Scientist: The target is an H-NS histone family protein from Thiohalocapsa: MPTSTHTSESHTVEEIRAHLAELEAAETALREALRERQAAEFADFLNDLREQVDARGYDLDEVIARLSKGRRGRSAKHGPGAVTRYIDPENPERAYARGPLPGWLREKMEAAGYDPADKAQREEFKTTHLRLAA

The starting design is a helical minibinder of 82 residues: SRRMRRAIRRFLREARKLMEEELGEKSGRQIYEENVAYYEEMLKEDPEEVLAEAQGWFEDYGEDLLEAFEEFKRLVEEALSQ

This is the structural model for those sequences.
Amino acid sequence: MPTSTHTSESHTVEEIRAHLAELEAAETALREALRERQAAEFADFLNDLREQVDARGYDLDEVIARLSKGRRGRSAKHGPGAVTRYIDPENPERAYARGPLPGWLREKMEAAGYDPADKAQREEFKTTHLRLAA
Amino acid sequence: SRRMRRAIRRFLREARKLMEEELGEKSGRQIYEENVAYYEEMLKEDPEEVLAEAQGWFEDYGEDLLEAFEEFKRLVEEALSQ
């Protein structure tokens, strides 16, 4: 009859190393989840700020430009952080910034009764149905 | 016309470069391919509407795409004046 106590009162070095690896993996996953939560909370803050800007009748693009004071215009900036990005709240992997519409966004606009060919309606859809990306 | 299709494709190719920088290479390429197919069909039926939509994109991009937009606009205006 095999005894279950073969390793019952002590752990092998291999078992201890395996447990440490599991704890390290759990820590990594929790750190990633924390980063994702923090990014989501920041995006919520930016959406609230956008709503306040709109409520006061300010031009959002002008506000963003003024808050970026101390850096030259777009040609002086490098990297994707220079352009406002929006995400599909129903599918956060789908993102949009400007220019030609991705098919997913055209479909969402049409389903909501917006005309994708109308720039003013595209801008309104972005502010009311999409979320600012982190 | 064939020239208009080439011009809109050039415009979308230039926009693709910016979209790849902004959204990543995979997303930018996908958006480019979708829009080329979509607008090449729309050009057969309503080149004026395609020009209006491109005007909106130009307003988004400014000088980054000025040359490509001006060429497309010229070709559409030529076609409509005939």
């Amino acid at each position: 009859m095999p005894t279950s106590t073969h390793t019952s009162e002590s752990h092998t070095v291999e078992e201890i190393r395996a447990h440490l690896a599991e704890l390290e993996a759990a820590e990594t996953a929790l750190r990633e989840a924390l980063r994702e939560r923090q990014a989501a909370e920041f995006a919520d803050f930016l959406n609230d700020l956008r709503e306040q800007v709109d409520a006061r009748g300010y031009d959002l693009d002008e506000v963003i430009a003024r808050l970026s004071k101390g850096r030259r215009g777009r040609s002086a900036k490098h990297g994707p952080g220079a352009v406002t990005r929006y995400i599909d709240p129903e599918n956060p992997e789908r993102a949009y910034a400007r220019g030609p519409l991705p098919g997913w966004l055209r479909e969402k606009m049409e389903a909501a009764g917006y005309d994708p060919a109308d720039k003013a309606q595209r801008e309104e859809f972005k502010t009311t149905h999409l979320r600012l990306a982190a | 016309s064939r020239r208009m299709r080439r011009a809109i494709r050039r415009f979308l190719r230039e926009a693709r470069k910016l979209m790849e920088e902004e959204l990543g290479e995979k997303s930018g390429r996908q958006i480019y391919e979708e829009n080329v197919a979509y607008y090449e069909e729309m050009l057969k039926e309503d080149p004026e509407e395609v020009l209006a939509e491109a005007q909106g994109w130009f307003e988004d991009y400014g000088e980054d795409l000025l040359e490509a937009f001006e060429e497309f606009k010229r070709l559409v205006e030529e076609a409509l004046s005939q």

Where do they meet?

Colleague: Mostly along target loops. The binder's helices surround the target's R98, G99 and P100, with target R106 nearby, and binder helix 3 reaches toward a charged stretch from target D115 to E123. All the structures and binding outcomes here come from a model, and none is measured.

Scientist: The starting design is our first incumbent, the one to beat. Binder L18, in helix 1, only grazes target R98. What does L18P do?

Colleague: Predicted binding is sharply reduced, and the model cannot place the binder reliably. With so little contact to lose, the likely cause is proline disrupting the helix, since it lacks a backbone amide hydrogen.

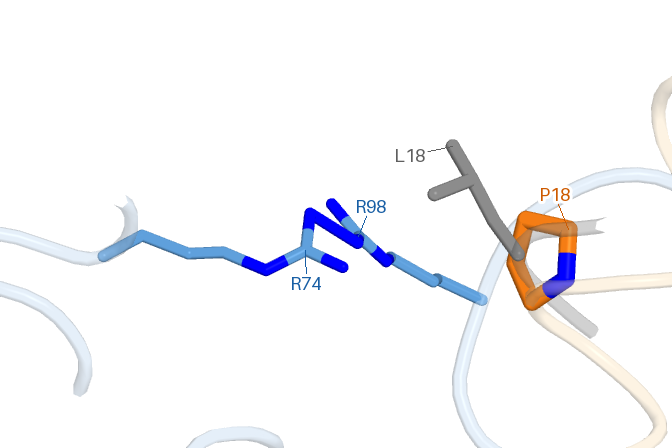
L18P is overlaid on the earlier pose near target R74 and R98, with the old side chain gray, the new one orange and target residues blue. These views use one predicted model apiece and draw its polar contacts as dashes; the text counts only contacts that most of the models share.

Scientist: What about G56D with Y61W, in helix 3? G56 lightly touches target K119 and R122, while Y61 lies against target R98, G99 and P100 and hydrogen-bonds to the R98 backbone.

Colleague: This candidate is less likely to bind, by the model, and has no dependable pose. Tryptophan may crowd the loop, or aspartate may suit position 56 poorly; the effects cannot be separated.

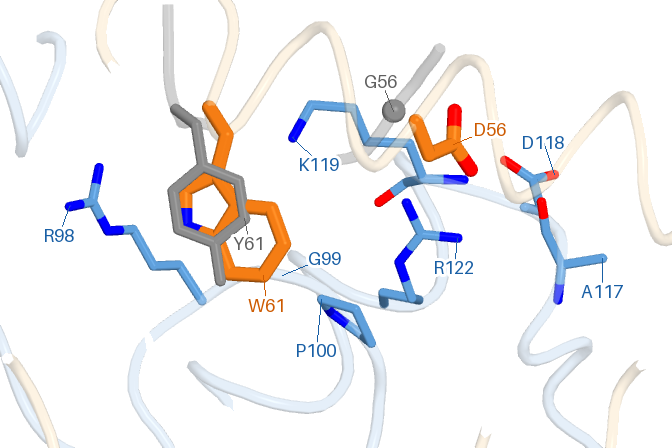
G56D and Y61W are overlaid on the earlier pose beside target R98 to P100, A117 to K119, and R122.

Scientist: Binder E49, also in helix 3, just brushes target A117. How does E49R fare?

Colleague: Predicted binding is improved, making this the incumbent. R49 rests against target A117 and forms a salt bridge with target D115, so the gain probably comes from complementary charge. The pose also shifts: binder N35 replaces Y39 in hydrogen-bonding to target R106, and binder E59 and D60 give up some contact.

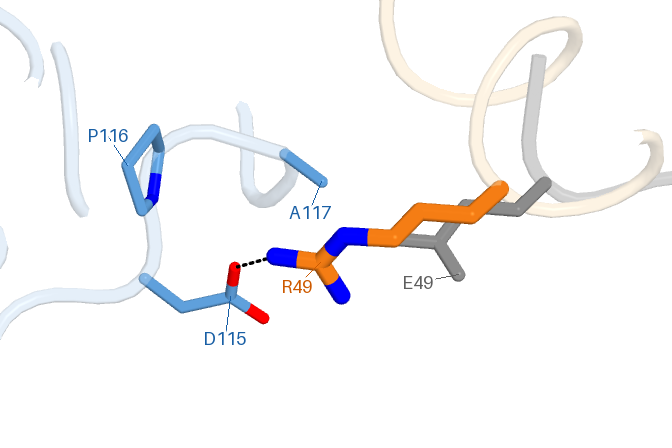
E49R is shown with target D115, P116 and A117.

Scientist: Next come G28A and W57I together. G28, in helix 2, has no steady target contact, and W57, in helix 3, sits against target G99 and P100.

Colleague: The model finds this more likely to bind, and both swaps carry forward. I57 covers the same target residues, while A28 stays out of contact. Binder Y38 and Y39 take over from N35 in bonding to target R106, and binder D60 regains a hydrogen bond to the target's G99 backbone, though binder E59 loses a salt bridge. Isoleucine may fit the loop better, or alanine may steady helix 2; neither can be credited alone.

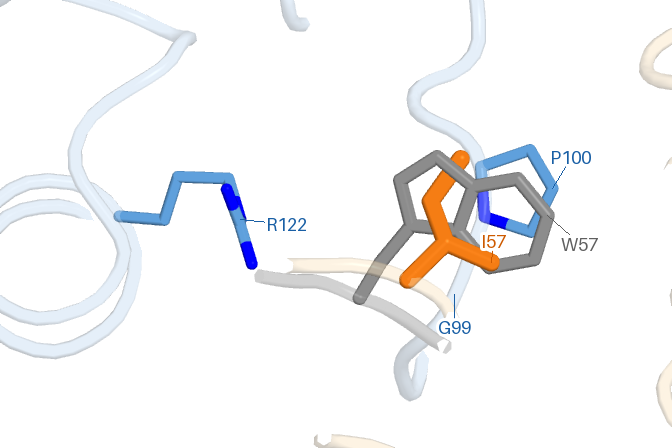
W57I appears beside target G99, P100 and R122.

Scientist: And E21K? In helix 1, E21 skims target G73, R74 and H78.

Colleague: Predicted binding is essentially unchanged, so the incumbent stays. K21 makes no lasting contact, suggesting that this position is too peripheral for its charge to matter much.

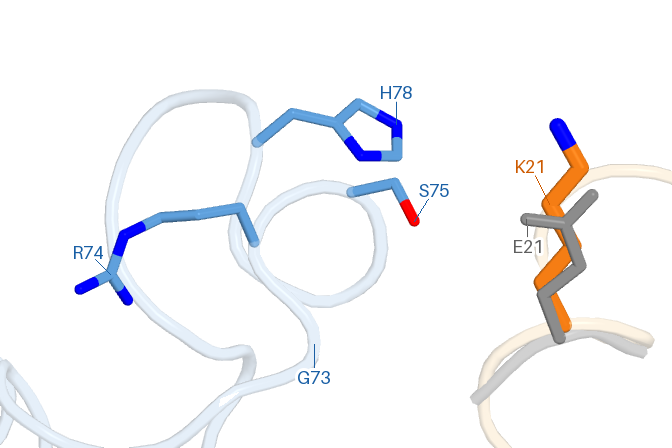
E21K is shown near target G73, R74, S75 and H78.

Scientist: Its neighbor E22 leans on target V83 and R98, forming a salt bridge with the arginine. What happens with E22L?

Colleague: The candidate is far less likely to bind, by the model. Leucine still touches both residues but cannot pair with the charge. Binder L23 also loses target A95 and Y96, although binder Y61 gains a hydrogen bond to the target's R98 backbone. Nonpolar contact apparently cannot replace this salt bridge.

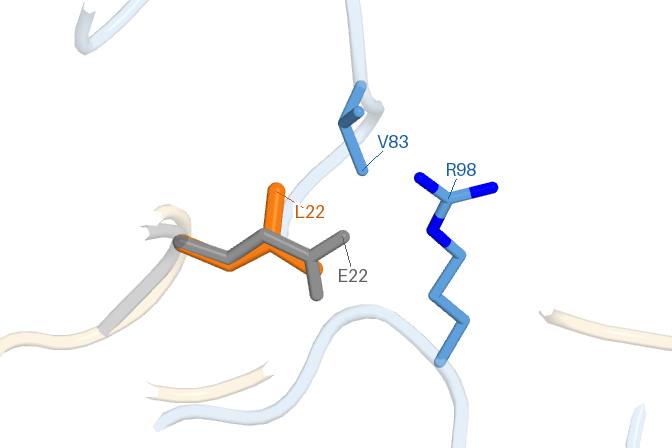
E22L is shown with target V83 and R98, the old binder overlaid on the new pose.

Scientist: Suppose N35I comes with I57L. N35, in helix 2, touches target P100 and hydrogen-bonds to the target's L101 backbone, and I57 meets target G99 and P100.

Colleague: Predicted binding falls steeply, and no reliable pose emerges. Isoleucine's side chain cannot make that hydrogen bond, which is a plausible cause, but leucine's different shape at 57 may contribute.

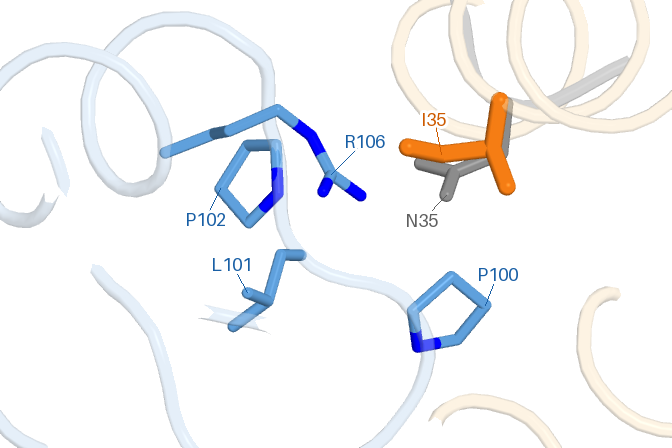
N35I is drawn with target P100, L101, P102 and R106.

Scientist: What of D60P, in helix 3? D60 contacts and hydrogen-bonds to target R98 and G99, and forms salt bridges with target K119 and R122, though it lies near the like-charged target E123.

Colleague: Predicted binding is reduced. P60 keeps only the backbone hydrogen bond to target R98. A salt bridge from binder E59 to target K119 returns, but presumably cannot offset the lost aspartate contacts and any strain from proline.

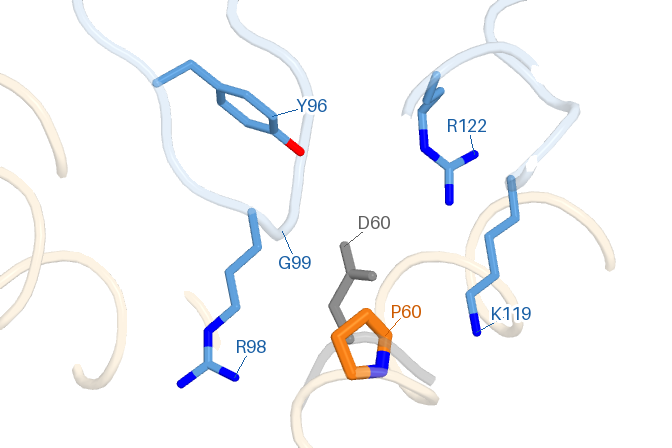
D60P appears among target Y96, R98, G99, K119 and R122.

Scientist: Another candidate combines N35T and R49E. Binder N35 holds target P100 and the L101 backbone, and binder R49 pairs with target D115 while touching A117.

Colleague: By the model, it is much less likely to bind, with no trustworthy placement. Threonine may be too short to reach the backbone, and glutamate cannot pair with an aspartate. This candidate alone cannot apportion the loss.

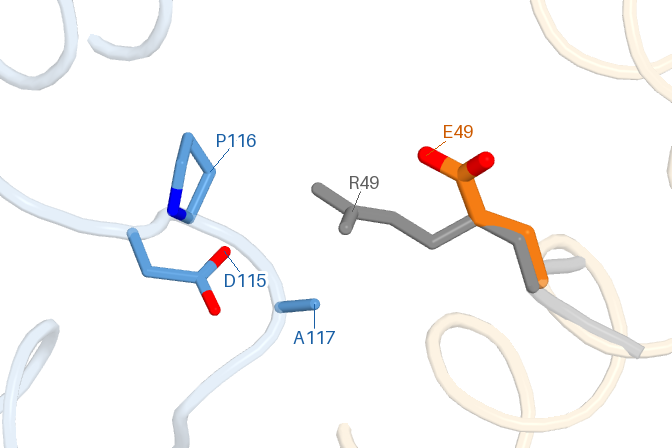
R49E is overlaid on the earlier pose beside target D115, P116 and A117.

Scientist: Binder D64, in helix 4, has no consistent target contact. What does D64V give?

Colleague: A large drop in predicted binding. V64 reaches target R98, the pose shifts, and binder Y39 loses its hydrogen bond to target R106. Valine may favor a poorer arrangement, or remove useful negative charge near the arginine; the contacts do not settle it.

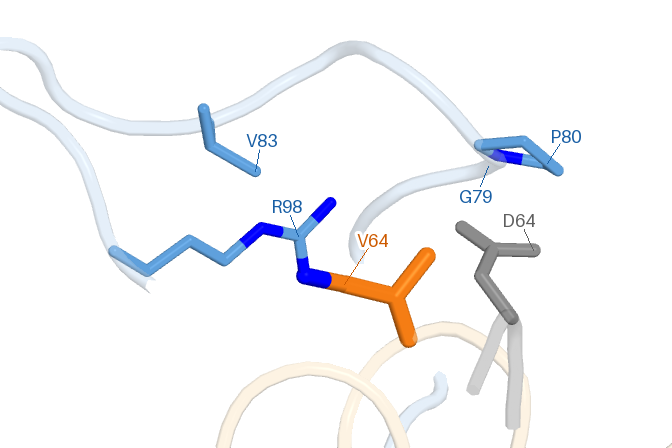
D64V is shown with target G79, P80, V83 and R98, the old binder overlaid on the new pose.

Scientist: What about R49E alone, replacing the arginine that meets target D115 and A117?

Colleague: Predicted binding is reduced, so R49 stays. E49 merely brushes target A117, which supports the salt bridge as the source of arginine's advantage. The drop is smaller than with N35T included, implying that threonine carries its own cost.

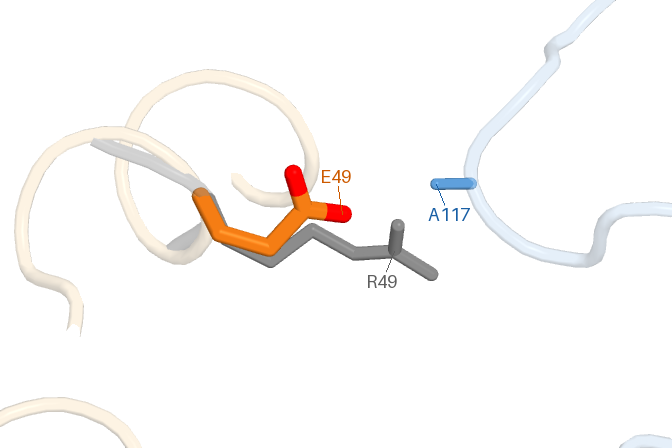
R49E is shown beside target A117, the old binder overlaid on the new pose.

Scientist: In helix 2, I31 nestles against target P100 and P102. How does I31F compare?

Colleague: It is far less likely to bind, according to the model, which finds no convincing pose. Both side chains are hydrophobic, so the aromatic ring is probably too bulky or the wrong shape for the space beside these prolines.

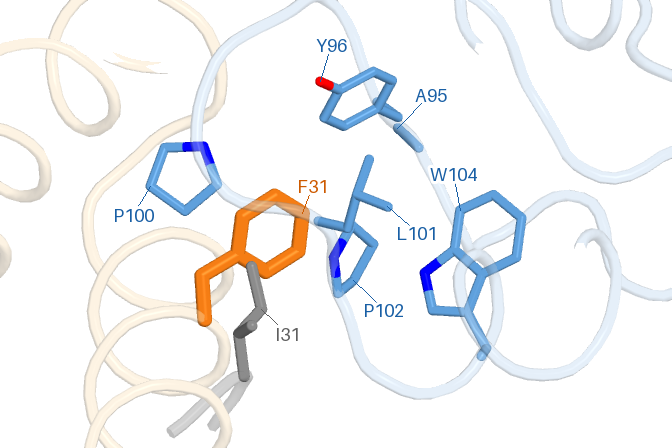
I31F is drawn among target A95, Y96, P100, L101, P102 and W104.

Scientist: And G56I? In the incumbent, G56 makes only glancing contact with target R122.

Colleague: Predicted binding improves, and this becomes the incumbent. I56 lies against target A117, D118, K119 and R122. Binder E53 gains contact with target P116 and a salt bridge to R122. Binder E59 replaces D60 as the partner of target K119, and binder Y39 loses its bond to target R106. Isoleucine probably fills a gap, since even lysine and arginine offer nonpolar stems to lean on. It may also support the helix better than glycine.

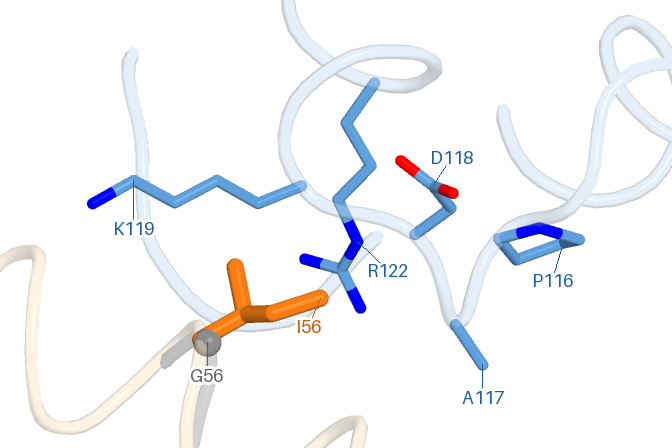
G56I is shown with target P116 to K119 and R122, the old binder overlaid on the new pose.

Scientist: Binder E63, in helix 4, scarcely reaches target K69. What comes of E63D?

Colleague: The model finds it about as likely to bind, and E63 is retained. Aspartate keeps the charge and the same faint contact, which may explain why length matters little.

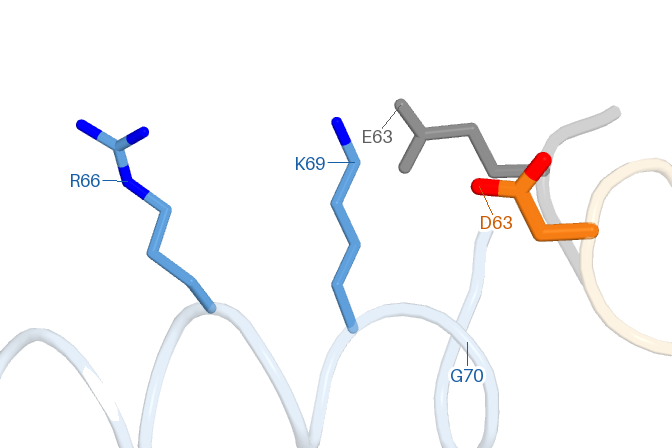
E63D appears near target R66, K69 and G70.

Scientist: Now take L12A with Y38Q. L12, in helix 1, touches target P100, and Y38, in helix 2, lies along target R106.

Colleague: Together they reduce predicted binding. Q38 still meets target R106, but A12 has no steady contact, and binder L23 loses target A95 and Y96. Thinner cover around the proline may be responsible, though losing the aromatic ring could matter too.

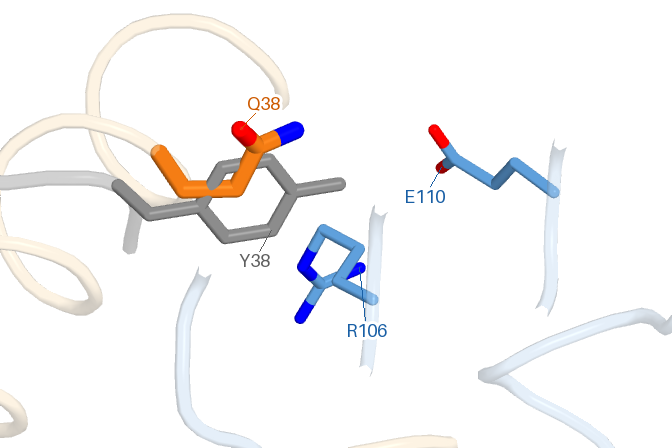
Y38Q is shown with target R106 and E110.

Scientist: Binder A15, in helix 1, also sits against target P100. What about A15M?

Colleague: That candidate is less likely to bind, by the model. M15 touches the proline, but binder L12 no longer does, and binder E22 loses its packing against target V83 and R98. The longer side chain seems to push its neighbors off the target.

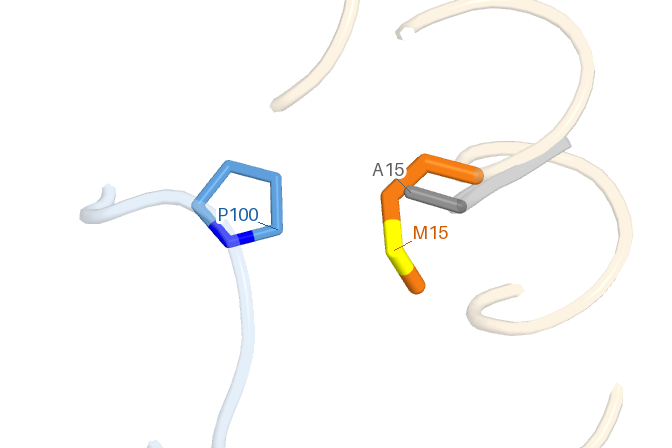
A15M is drawn beside target P100.

Scientist: How does Y38F do, given that the tyrosine rests on target R106?

Colleague: Predicted binding is about the same, so the incumbent keeps Y38. F38 preserves the contact, and binder Y39 regains its hydrogen bond to target R106. The hydroxyl at 38 appears dispensable.

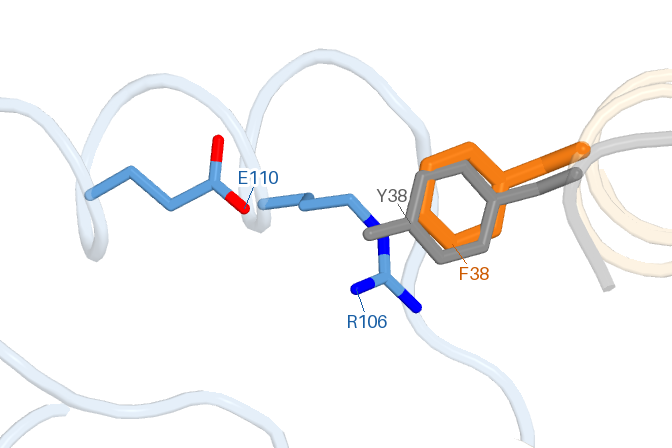
Y38F appears with target R106 and E110.

Scientist: Which design ranks best overall?

Colleague: The one carrying G28A, E49R, G56I and W57I: SRRMRRAIRRFLREARKLMEEELGEKSARQIYEENVAYYEEMLKEDPERVLAEAQIIFEDYGEDLLEAFEEFKRLVEEALSQ

Its predicted binding is greatly improved over the start, and the model is confident in its interface.

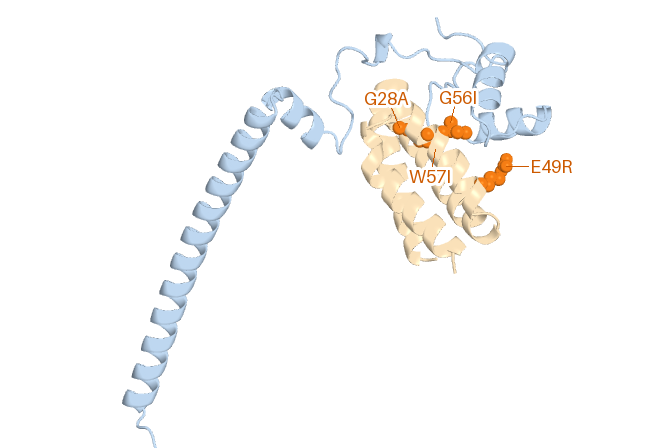
The final complex shows the target in pale blue and the binder in pale orange, with side chains that differ from the start as orange spheres.

Scientist: So what does this target want from a binder?

Colleague: The predictions favor a closely fitted nonpolar surface around target G99, P100 and P102, built from binder L12, A15, M19, I31, I57 and Y61, with L23 against target A95 and Y96. Position 15 does better small, and 31 with isoleucine than phenylalanine.

Around that core, they favor polar partners for the target backbone: binder N35 for L101, D60 for G99 and E34 for G103. They also favor an acid at binder 22 for target R98, arginine at 49 for target D115, and a hydrophobic side chain at 56, flanked by binder E53 and E59 pairing with target R122 and K119. Tyrosine or phenylalanine serves at 38, and the peripheral swaps at 21 and 63 change little.

They argue against proline at binder 18 or 60, extra bulk at 15 or 31, and trading the acids at 22 and 64 for hydrophobic residues, even when the replacement touches the target.